# Fitting a nanobody to the helical face of a DUF2218 protein

The chemical problem at this site on a bacterial DUF2218 domain-containing protein is that its hydrophobic side chains are scattered among histidines and charged residues. A binder has to cover the greasy parts of a mostly helical surface while giving the polar groups something in return for the water they lose.

Target sequence: MTTVRADVRTDTPARWAKQLASHLGRKLTQEETPSGPQVVMDGEHGSARCLMDTTRPDVLRLEVEGSSPEVAERLTHVVGSHLERFGQKAGLVVEWHTP

Starting nanobody (VHH): QVQLQESGGGLVQPGGSLRLSCAASGFTFSDNSMYWVRQAPEKGLEWVSTIYARSGSIYYKDSVKGRFTVSRDNAKNTLYLQMNSLKPEDAAQYYCATIVFEGDDWDEYRGQGTQVTVSS

Structure prediction before any mutation:
Amino acid sequence: MTTVRADVRTDTPARWAKQLASHLGRKLTQEETPSGPQVVMDGEHGSARCLMDTTRPDVLRLEVEGSSPEVAERLTHVVGSHLERFGQKAGLVVEWHTP
Amino acid sequence: QVQLQESGGGLVQPGGSLRLSCAASGFTFSDNSMYWVRQAPEKGLEWVSTIYARSGSIYYKDSVKGRFTVSRDNAKNTLYLQMNSLKPEDAAQYYCATIVFEGDDWDEYRGQGTQVTVSS
């Protein structure tokens, strides 16, 4: 089990989480949780999920958990690249680390 | 048509160096984050390094920090991986990869890879 996290500073975490989950949900399974939306990437060699935690008003917390380092890394790249694309004018920065 | 072509692999002794290249075409290279992954025999794919297009942030797997350097040349549409102080554990097929956006759609792309062999 591999876990990585990014805390993205923003005044509008719920807006970014909704946009991110909606866009990723075109190819990934989208779910709702009490803390915010999440997406699931399934494959033959494992799965990963990314929770988009909006419980704090000034940060979007991205939490990726995967059954292997490979699938977890794939999902971090997919999520991070999408958010940087959406948030380029807002200056969103996605920095991943092990919590 | 998106194409990624890796080169620069080879046989090297422990402690040696190699420089990998990834030639890219079919998308706007300067707008896309790029990453390196590797696969050793009987192992899964392992992430090595990411360089983000917009922020310019660079990230490395802990075991390669200080030994590997990722860089890009947007004028030549080329991604590089400088590998120094190579260890037997670094032997693998190395791939460059990216995510390309087309409107609301996106796809992952990965090259065919280049082999790095480290042996004494």

Residues are numbered sequentially along each chain, not by an antibody scheme. Every structure and outcome here reflects a computational prediction of the interface, with nothing measured at the bench. Each trial mutates the best nanobody so far, which I call the working design, and is compared with it.

## The CDR3 tryptophan and its patch

Trial 1 is Y35L+W106T. Should these mutations be made, recognition of the target is predicted to deteriorate sharply. In the starting binder, Y35 of CDR1 rests against target H77. W106 of CDR3 touches target L24, K27, L28, V78 and H82, hydrogen-bonds to H82, and has a backbone hydrogen bond with K27.

The variant cannot be placed reliably on the target, so there are no new contacts to read. Threonine is much too small to cover what an indole covers, which makes it a suspect, but this pair alone cannot assign blame.

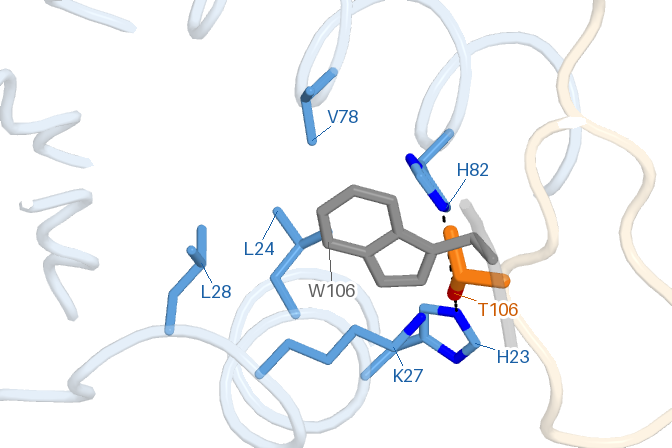
W106T beside target H23, L24, K27, L28, V78 and H82, with the old side chain in gray, the new one in orange and target residues in blue. Only one of the repeated predictions is pictured each time, with dashes for its possible hydrogen bonds; the text goes by what most predictions agree on, which may be fewer bonds.

Trial 2 is W106E alone. As long as it is included, the binder is expected to fall far short of the working design. No dependable binding geometry emerges. Glutamate might look like a partner for target K27, but it also brings a charge to the leucines and valine that the indole covered. The likely cost is lost packing together with a carboxylate that is expensive to desolvate.

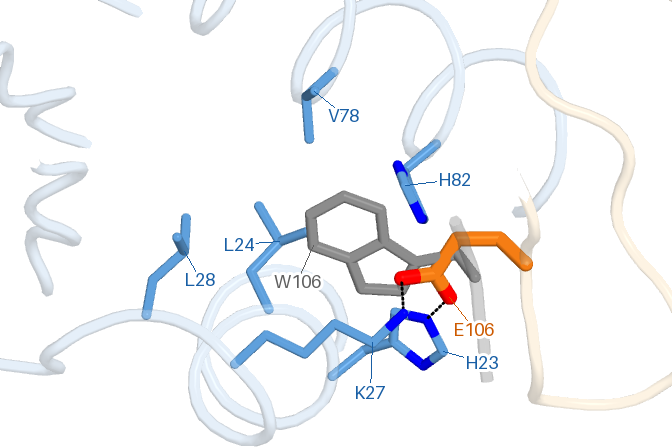
W106E with target H23, L24, K27, L28, V78 and H82.

## Position 52 in CDR2 and the CDR3 acids

Trial 3 gives the binder Y52F+D104I, a weaker predicted hit than the working design. Binder Y52 lies against target G80 and E84 and hydrogen-bonds to W96. Phenylalanine touches all three but, lacking the hydroxyl, loses the bond. At binder position 104, a backbone hydrogen bond with target H23 gives way to isoleucine packing against R26, and binder Y59 picks up contact with target W96.

My reading is that the extra packing does not repay the lost hydrogen bonds, though either mutation could be responsible.

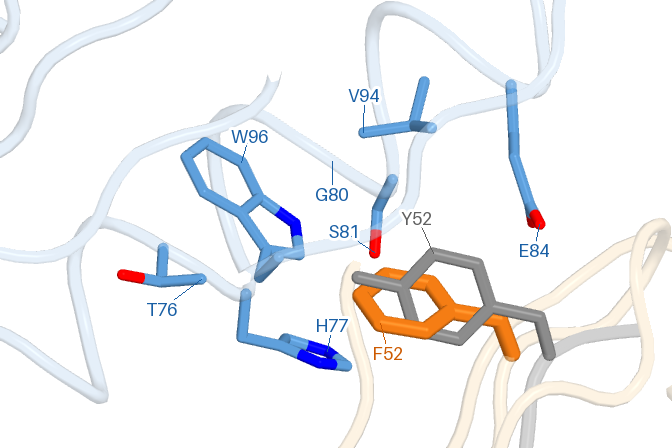
Y52F among target T76, H77, G80, E84, V94 and W96.

Trial 4 is Y52L+E108T, which in silico should lower affinity for the target. Before the change, binder E108 forms a salt bridge with target R74 and leans on V78. Afterwards the model does not settle on a trustworthy arrangement. Threonine cannot supply the charge, and leucine has neither the ring nor the hydroxyl of binder Y52, so both mutations plausibly contribute.

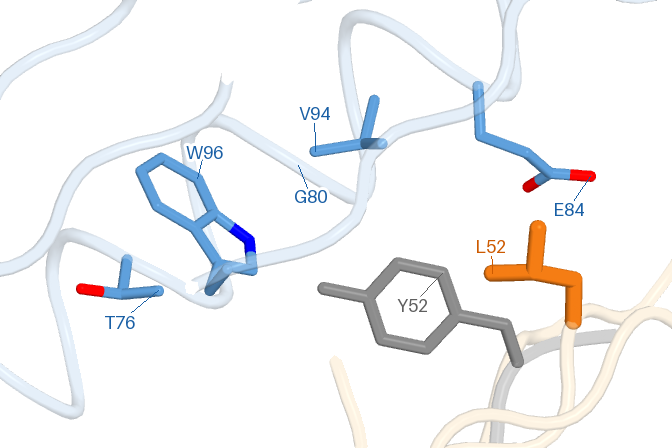
Y52L with target T76, G80, E84, V94 and W96.

## CDR1 and CDR3 along the target helix

Trial 5 tests S33R, and the variant shows much poorer modelled binding. Binder S33, in CDR1, only grazes target S81 and E84. An arginine might seem well placed to reach that glutamate, yet no convincing complex is predicted. The serine's slight contacts do not explain so large a drop. Possibly there is no room for a long, charged side chain this close to the helix.

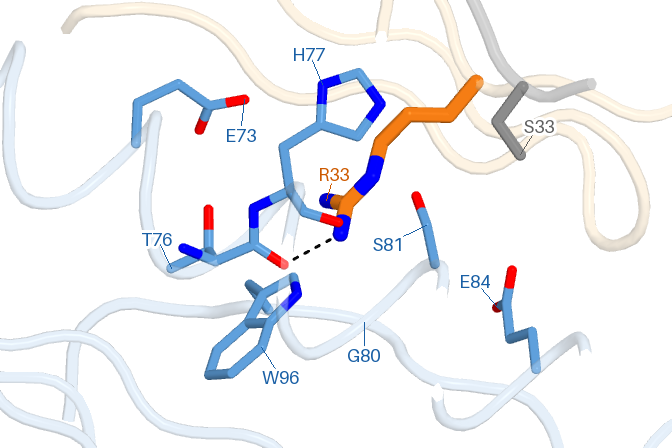
S33R near target E73, T76, H77, G80, S81, E84 and W96.

Trial 6 is I99L+W106G, and predicted affinity goes down steeply. Binder I99, in CDR3, sits on target V78, which binder W106 also touches. The variant's placement is too uncertain to describe. Leucine keeps the hydrophobic character at 99, whereas glycine removes the whole side chain at 106. Given trial 2, I suspect the missing indole, but I99L is not tested separately.

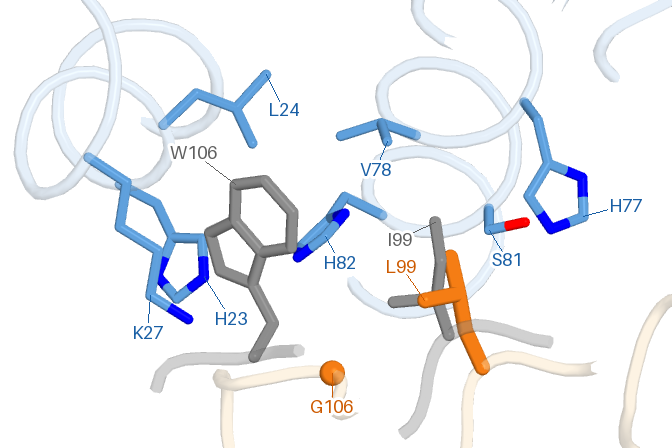
I99L+W106G with target L24, K27, H77, V78, S81 and H82.

## CDR2 at the target loop, and the other CDR contacts

Trial 7 is S55P+Y59F. Should both be made, predicted recognition continues essentially unaltered. In CDR2, binder S55 hydrogen-bonds to target E84, and binder Y59 to the backbone of target V94. Proline makes no lasting contact, phenylalanine settles against target E95, and binder Y52 now bonds to the V94 backbone. That reshuffling may compensate for the lost bonds. With no gain, the pair is not carried forward.

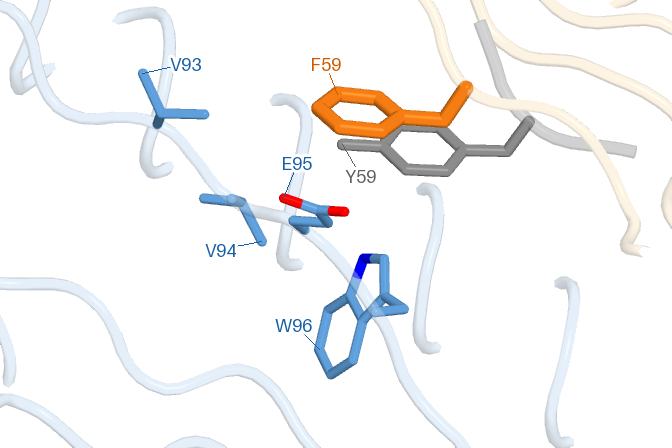
Y59F alongside target V93, V94, E95 and W96.

Trial 8 is D104Y+W106K. With this pair included, the binder is predicted to underperform the working design by a wide margin. Neither the backbone bond from binder 104 to target H23 nor the packing around binder 106 can be followed, because the variant finds no reliable pose. Lysine is a poor imitation of a flat ring and would put a positive charge near target K27. That fits the earlier results at 106, although D104Y may add its own cost.

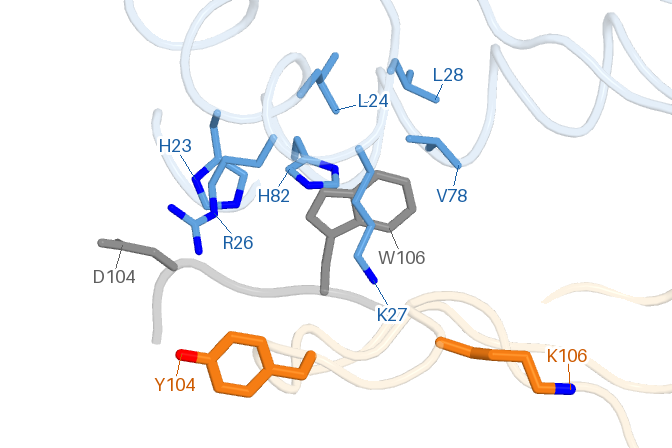
D104Y+W106K laid onto the earlier design's pose, with target H23, L24, R26, K27, L28, V78 and H82.

Trial 9 gives a binder with Y35K+T98Q, computed to be a weaker hit than the working design. Binder Y35 touches target H77, while T98 in CDR3 has no consistent contact with the target. How the variant would dock is unclear. Lysine may be an awkward neighbour for the histidine, or glutamine may disturb the base of CDR3, and the trial cannot separate these possibilities.

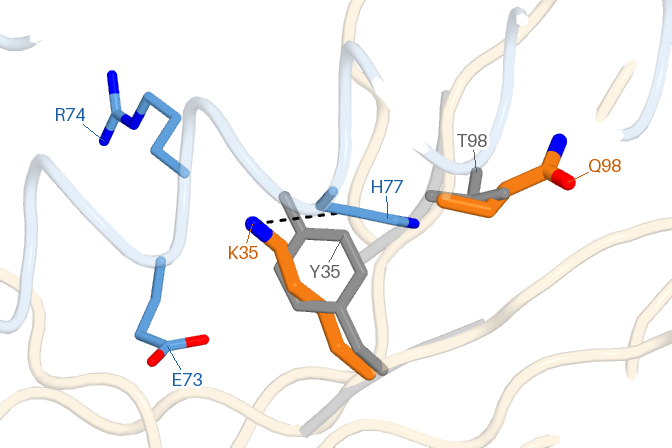
Y35K+T98Q with target E73, R74 and H77.

Trial 10 is R54N, which in silico should leave affinity about where it is. Binder R54, in CDR2, both touches and hydrogen-bonds to target Q88. Asparagine keeps the contact and drops the bond. This suggests that neither that bond nor the positive charge contributes much on balance. The working design keeps R54.

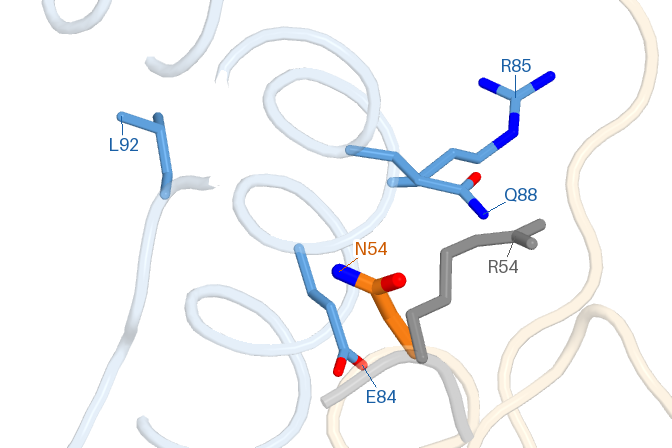
R54N near target E84, R85, Q88 and L92.

Trial 11 tests Y52N+F101E, and this variant shows far poorer predicted binding. Binder F101, in CDR3, lies across target S81, H82 and R85, while binder Y52 covers G80 and E84 on the same helix. With both rings gone, the model offers no credible complex. Glutamate could in principle pair with target R85, but the combined loss of aromatic surface probably outweighs any such attraction.

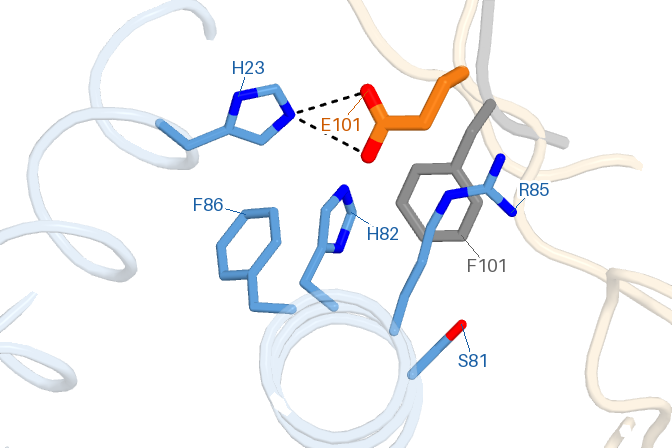
F101E among target H23, S81, H82, R85 and F86.

## Around target H77

Trial 12 is Y35L alone, and predicted affinity goes up. Leucine touches target H77, as tyrosine did, so the visible differences lie elsewhere. Binder S33 gains a backbone hydrogen bond with target H77, binder Y52 bonds to the backbone of target T76, and binder Y59 meets target W96. The smaller side chain may let neighbouring residues seat better against the target.

Y35L enters the working design. It was also part of trial 1, which now points to W106T as the cause of that loss: a useful mutation can be hidden by its partner.

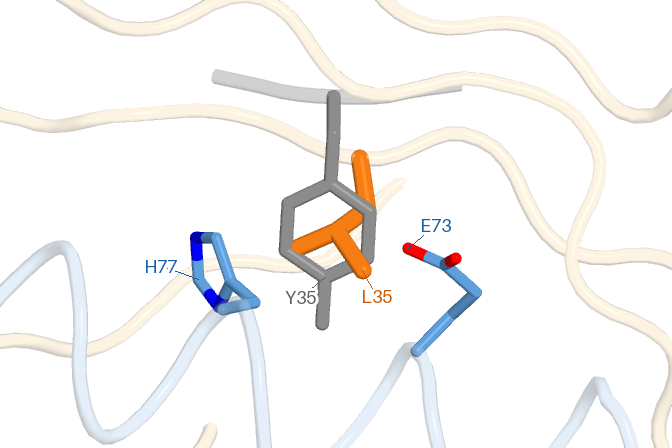
Y35L beside target E73 and H77.

Trial 13 is I99W. Should it be added, modelled recognition deteriorates severely. In the working design, binder I99 contacts target H77, V78 and S81. Tryptophan keeps these and reaches H82, while binder W47, T50 and Y52 all gain interactions with target H77. However, binder L35 loses contact with that histidine, and the hydrogen bonds that S33 and Y52 gained in trial 12 disappear.

The bulky ring appears to rearrange the interface around H77. Touching more of the target does not guarantee a better fit.

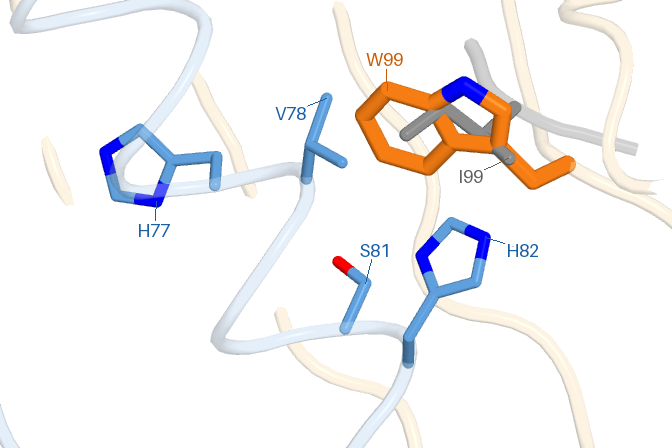
I99W against target H77, V78, S81 and H82.

## CDR3 and position 35 among the target's polar residues

Trial 14 is G103L+E108D. As long as both are present, the binder is expected to trail the working design badly. Binder G103 has a backbone hydrogen bond with target R85, and binder E108 pairs with target R74. The variant has no well-defined position on the target. Leucine may restrict a loop shape that glycine allows, and aspartate, one methylene shorter than glutamate, may struggle to reach the arginine. Either could account for the result.

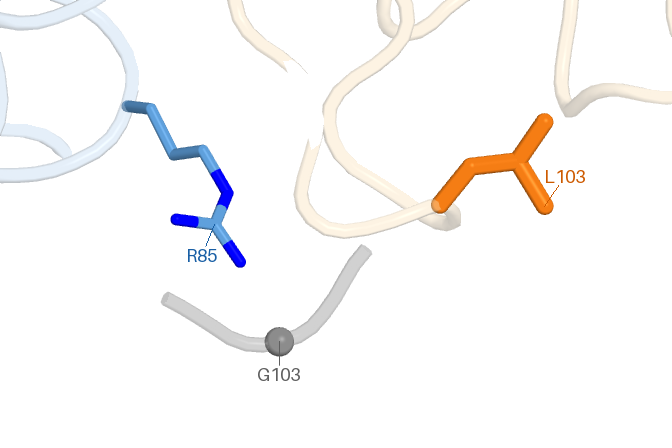
G103L laid onto the earlier design's pose, with target R85.

Trial 15 gives the binder L35Q+D107N, a stronger predicted hit than the working design. Glutamine keeps the packing against target H77 and adds a hydrogen bond to it. At binder 107, a salt bridge with target K27 becomes a hydrogen bond from a neutral amide. Binder Y52 also gains contact with H77, while the backbone bonds of binder S33 and G103 are lost, along with the contact between binder D104 and target H23.

An amide that both touches and bonds to the histidine is an appealing explanation, but neither mutation is isolated. Both join the working design.

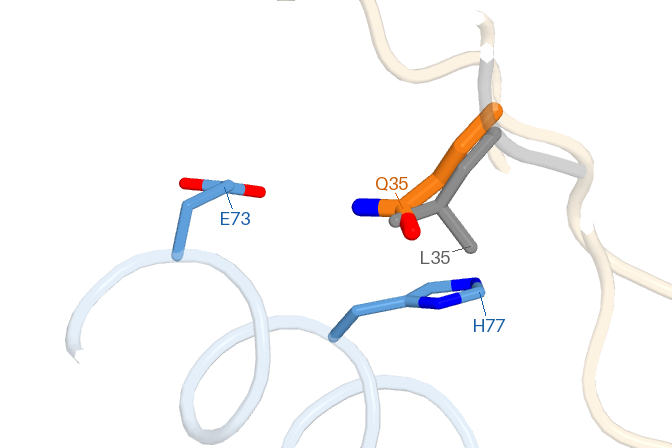
L35Q beside target E73 and H77.

Trial 16 is W106Q, which in silico should lower affinity drastically. Binder W106 still covers target L24, K27, V78 and H82 and retains its hydrogen bonds with K27 and H82. With glutamine, the binding mode is unresolved. An amide can donate a hydrogen bond and carries no charge, so this result suggests that charge was not the whole problem in earlier replacements. The broad nonpolar ring itself seems to matter.

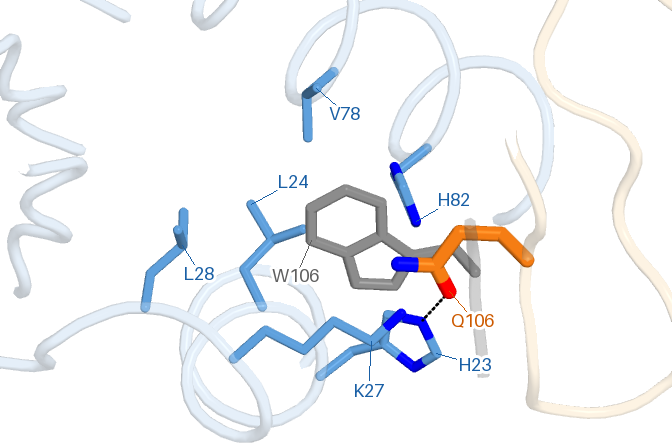
W106Q with target H23, L24, K27, L28, V78 and H82.

Trial 17 tests Q35Y+N107E, and the variant shows much poorer computed binding. The restored tyrosine touches target H77 without the glutamine's hydrogen bond. Binder E107 forms a salt bridge with target K27, but binder D105 loses its own bridge to that lysine, and binder G103 regains its backbone bond with target R85.

The new acid therefore seems only to take over an existing partner. A cost from tyrosine would agree with trial 12, though the share of each mutation is unknown.

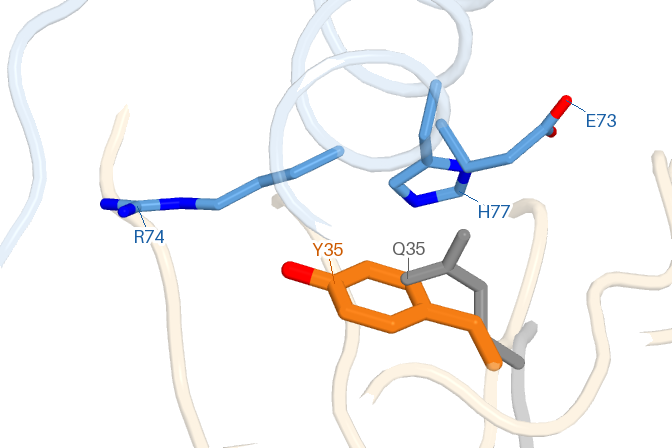
Q35Y with target E73, R74 and H77.

Trial 18 is I99W again, now alongside Q35 and N107, and predicted affinity goes down. Binder I99 touches target H77 and V78, and tryptophan extends this to S81 and H82. Binder W47, T50 and Y52 again gain interactions with target H77, but binder Q35 loses both its packing and its hydrogen bond there, and Y52 stops packing against target W96. With either leucine or glutamine at 35, a large residue at 99 seems to separate that position from the histidine.

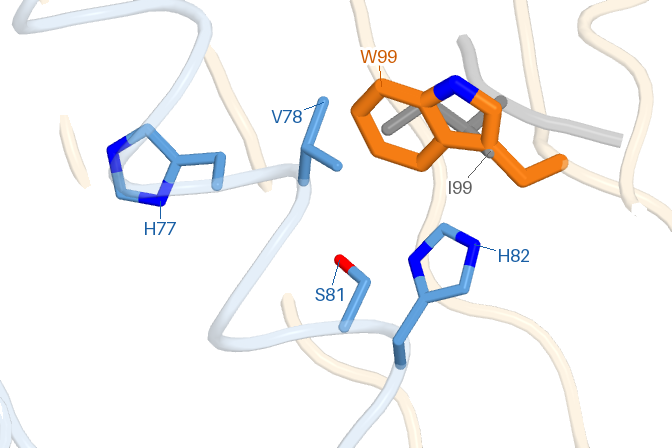
I99W next to target H77, V78, S81 and H82.

## The interface as a whole

The best design overall is the one from trial 15, which carries Y35Q+D107N relative to the start. It is predicted to bind far better than the starting nanobody, with moderate confidence in the modelled interface.

Final sequence: QVQLQESGGGLVQPGGSLRLSCAASGFTFSDNSMQWVRQAPEKGLEWVSTIYARSGSIYYKDSVKGRFTVSRDNAKNTLYLQMNSLKPEDAAQYYCATIVFEGDDWNEYRGQGTQVTVSS

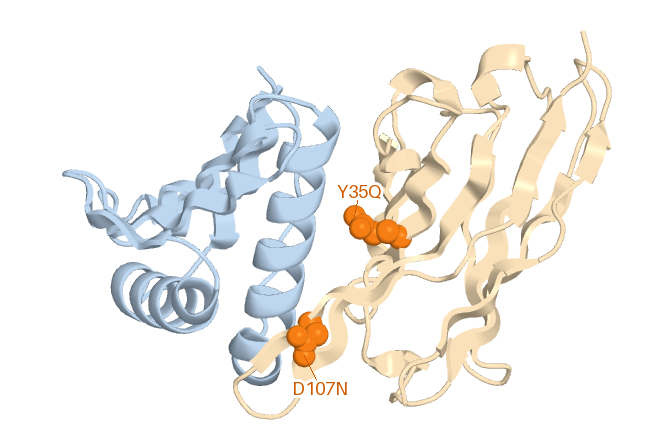
The final complex, with the target in pale blue, the binder in pale orange and the side chains changed by Y35Q+D107N as orange spheres.

For this target, the predictions favor a tryptophan at binder 106, covering target L24, K27, V78 and H82. Every variant that replaces it fares far worse, whether the substitute is small, polar or charged. They also favor keeping binder Y52 and F101 against the helix, although the evidence for those rings comes from paired mutations.

Around target H77, the preference is for moderate size. Leucine does better than tyrosine at binder 35, glutamine together with N107 does better still, and isoleucine suits 99 better than tryptophan. Among the polar contacts, the favored design pairs binder E108 with target R74 and offers target K27 an acid at 105 and an amide at 107. Binder positions 54, 55 and 59 look more forgiving, at least for the substitutions tried.

The predictions argue against arginine at binder 33, against crowding target H77 from position 99, and against giving up aromatic packing for a charge merely because an opposite charge lies nearby.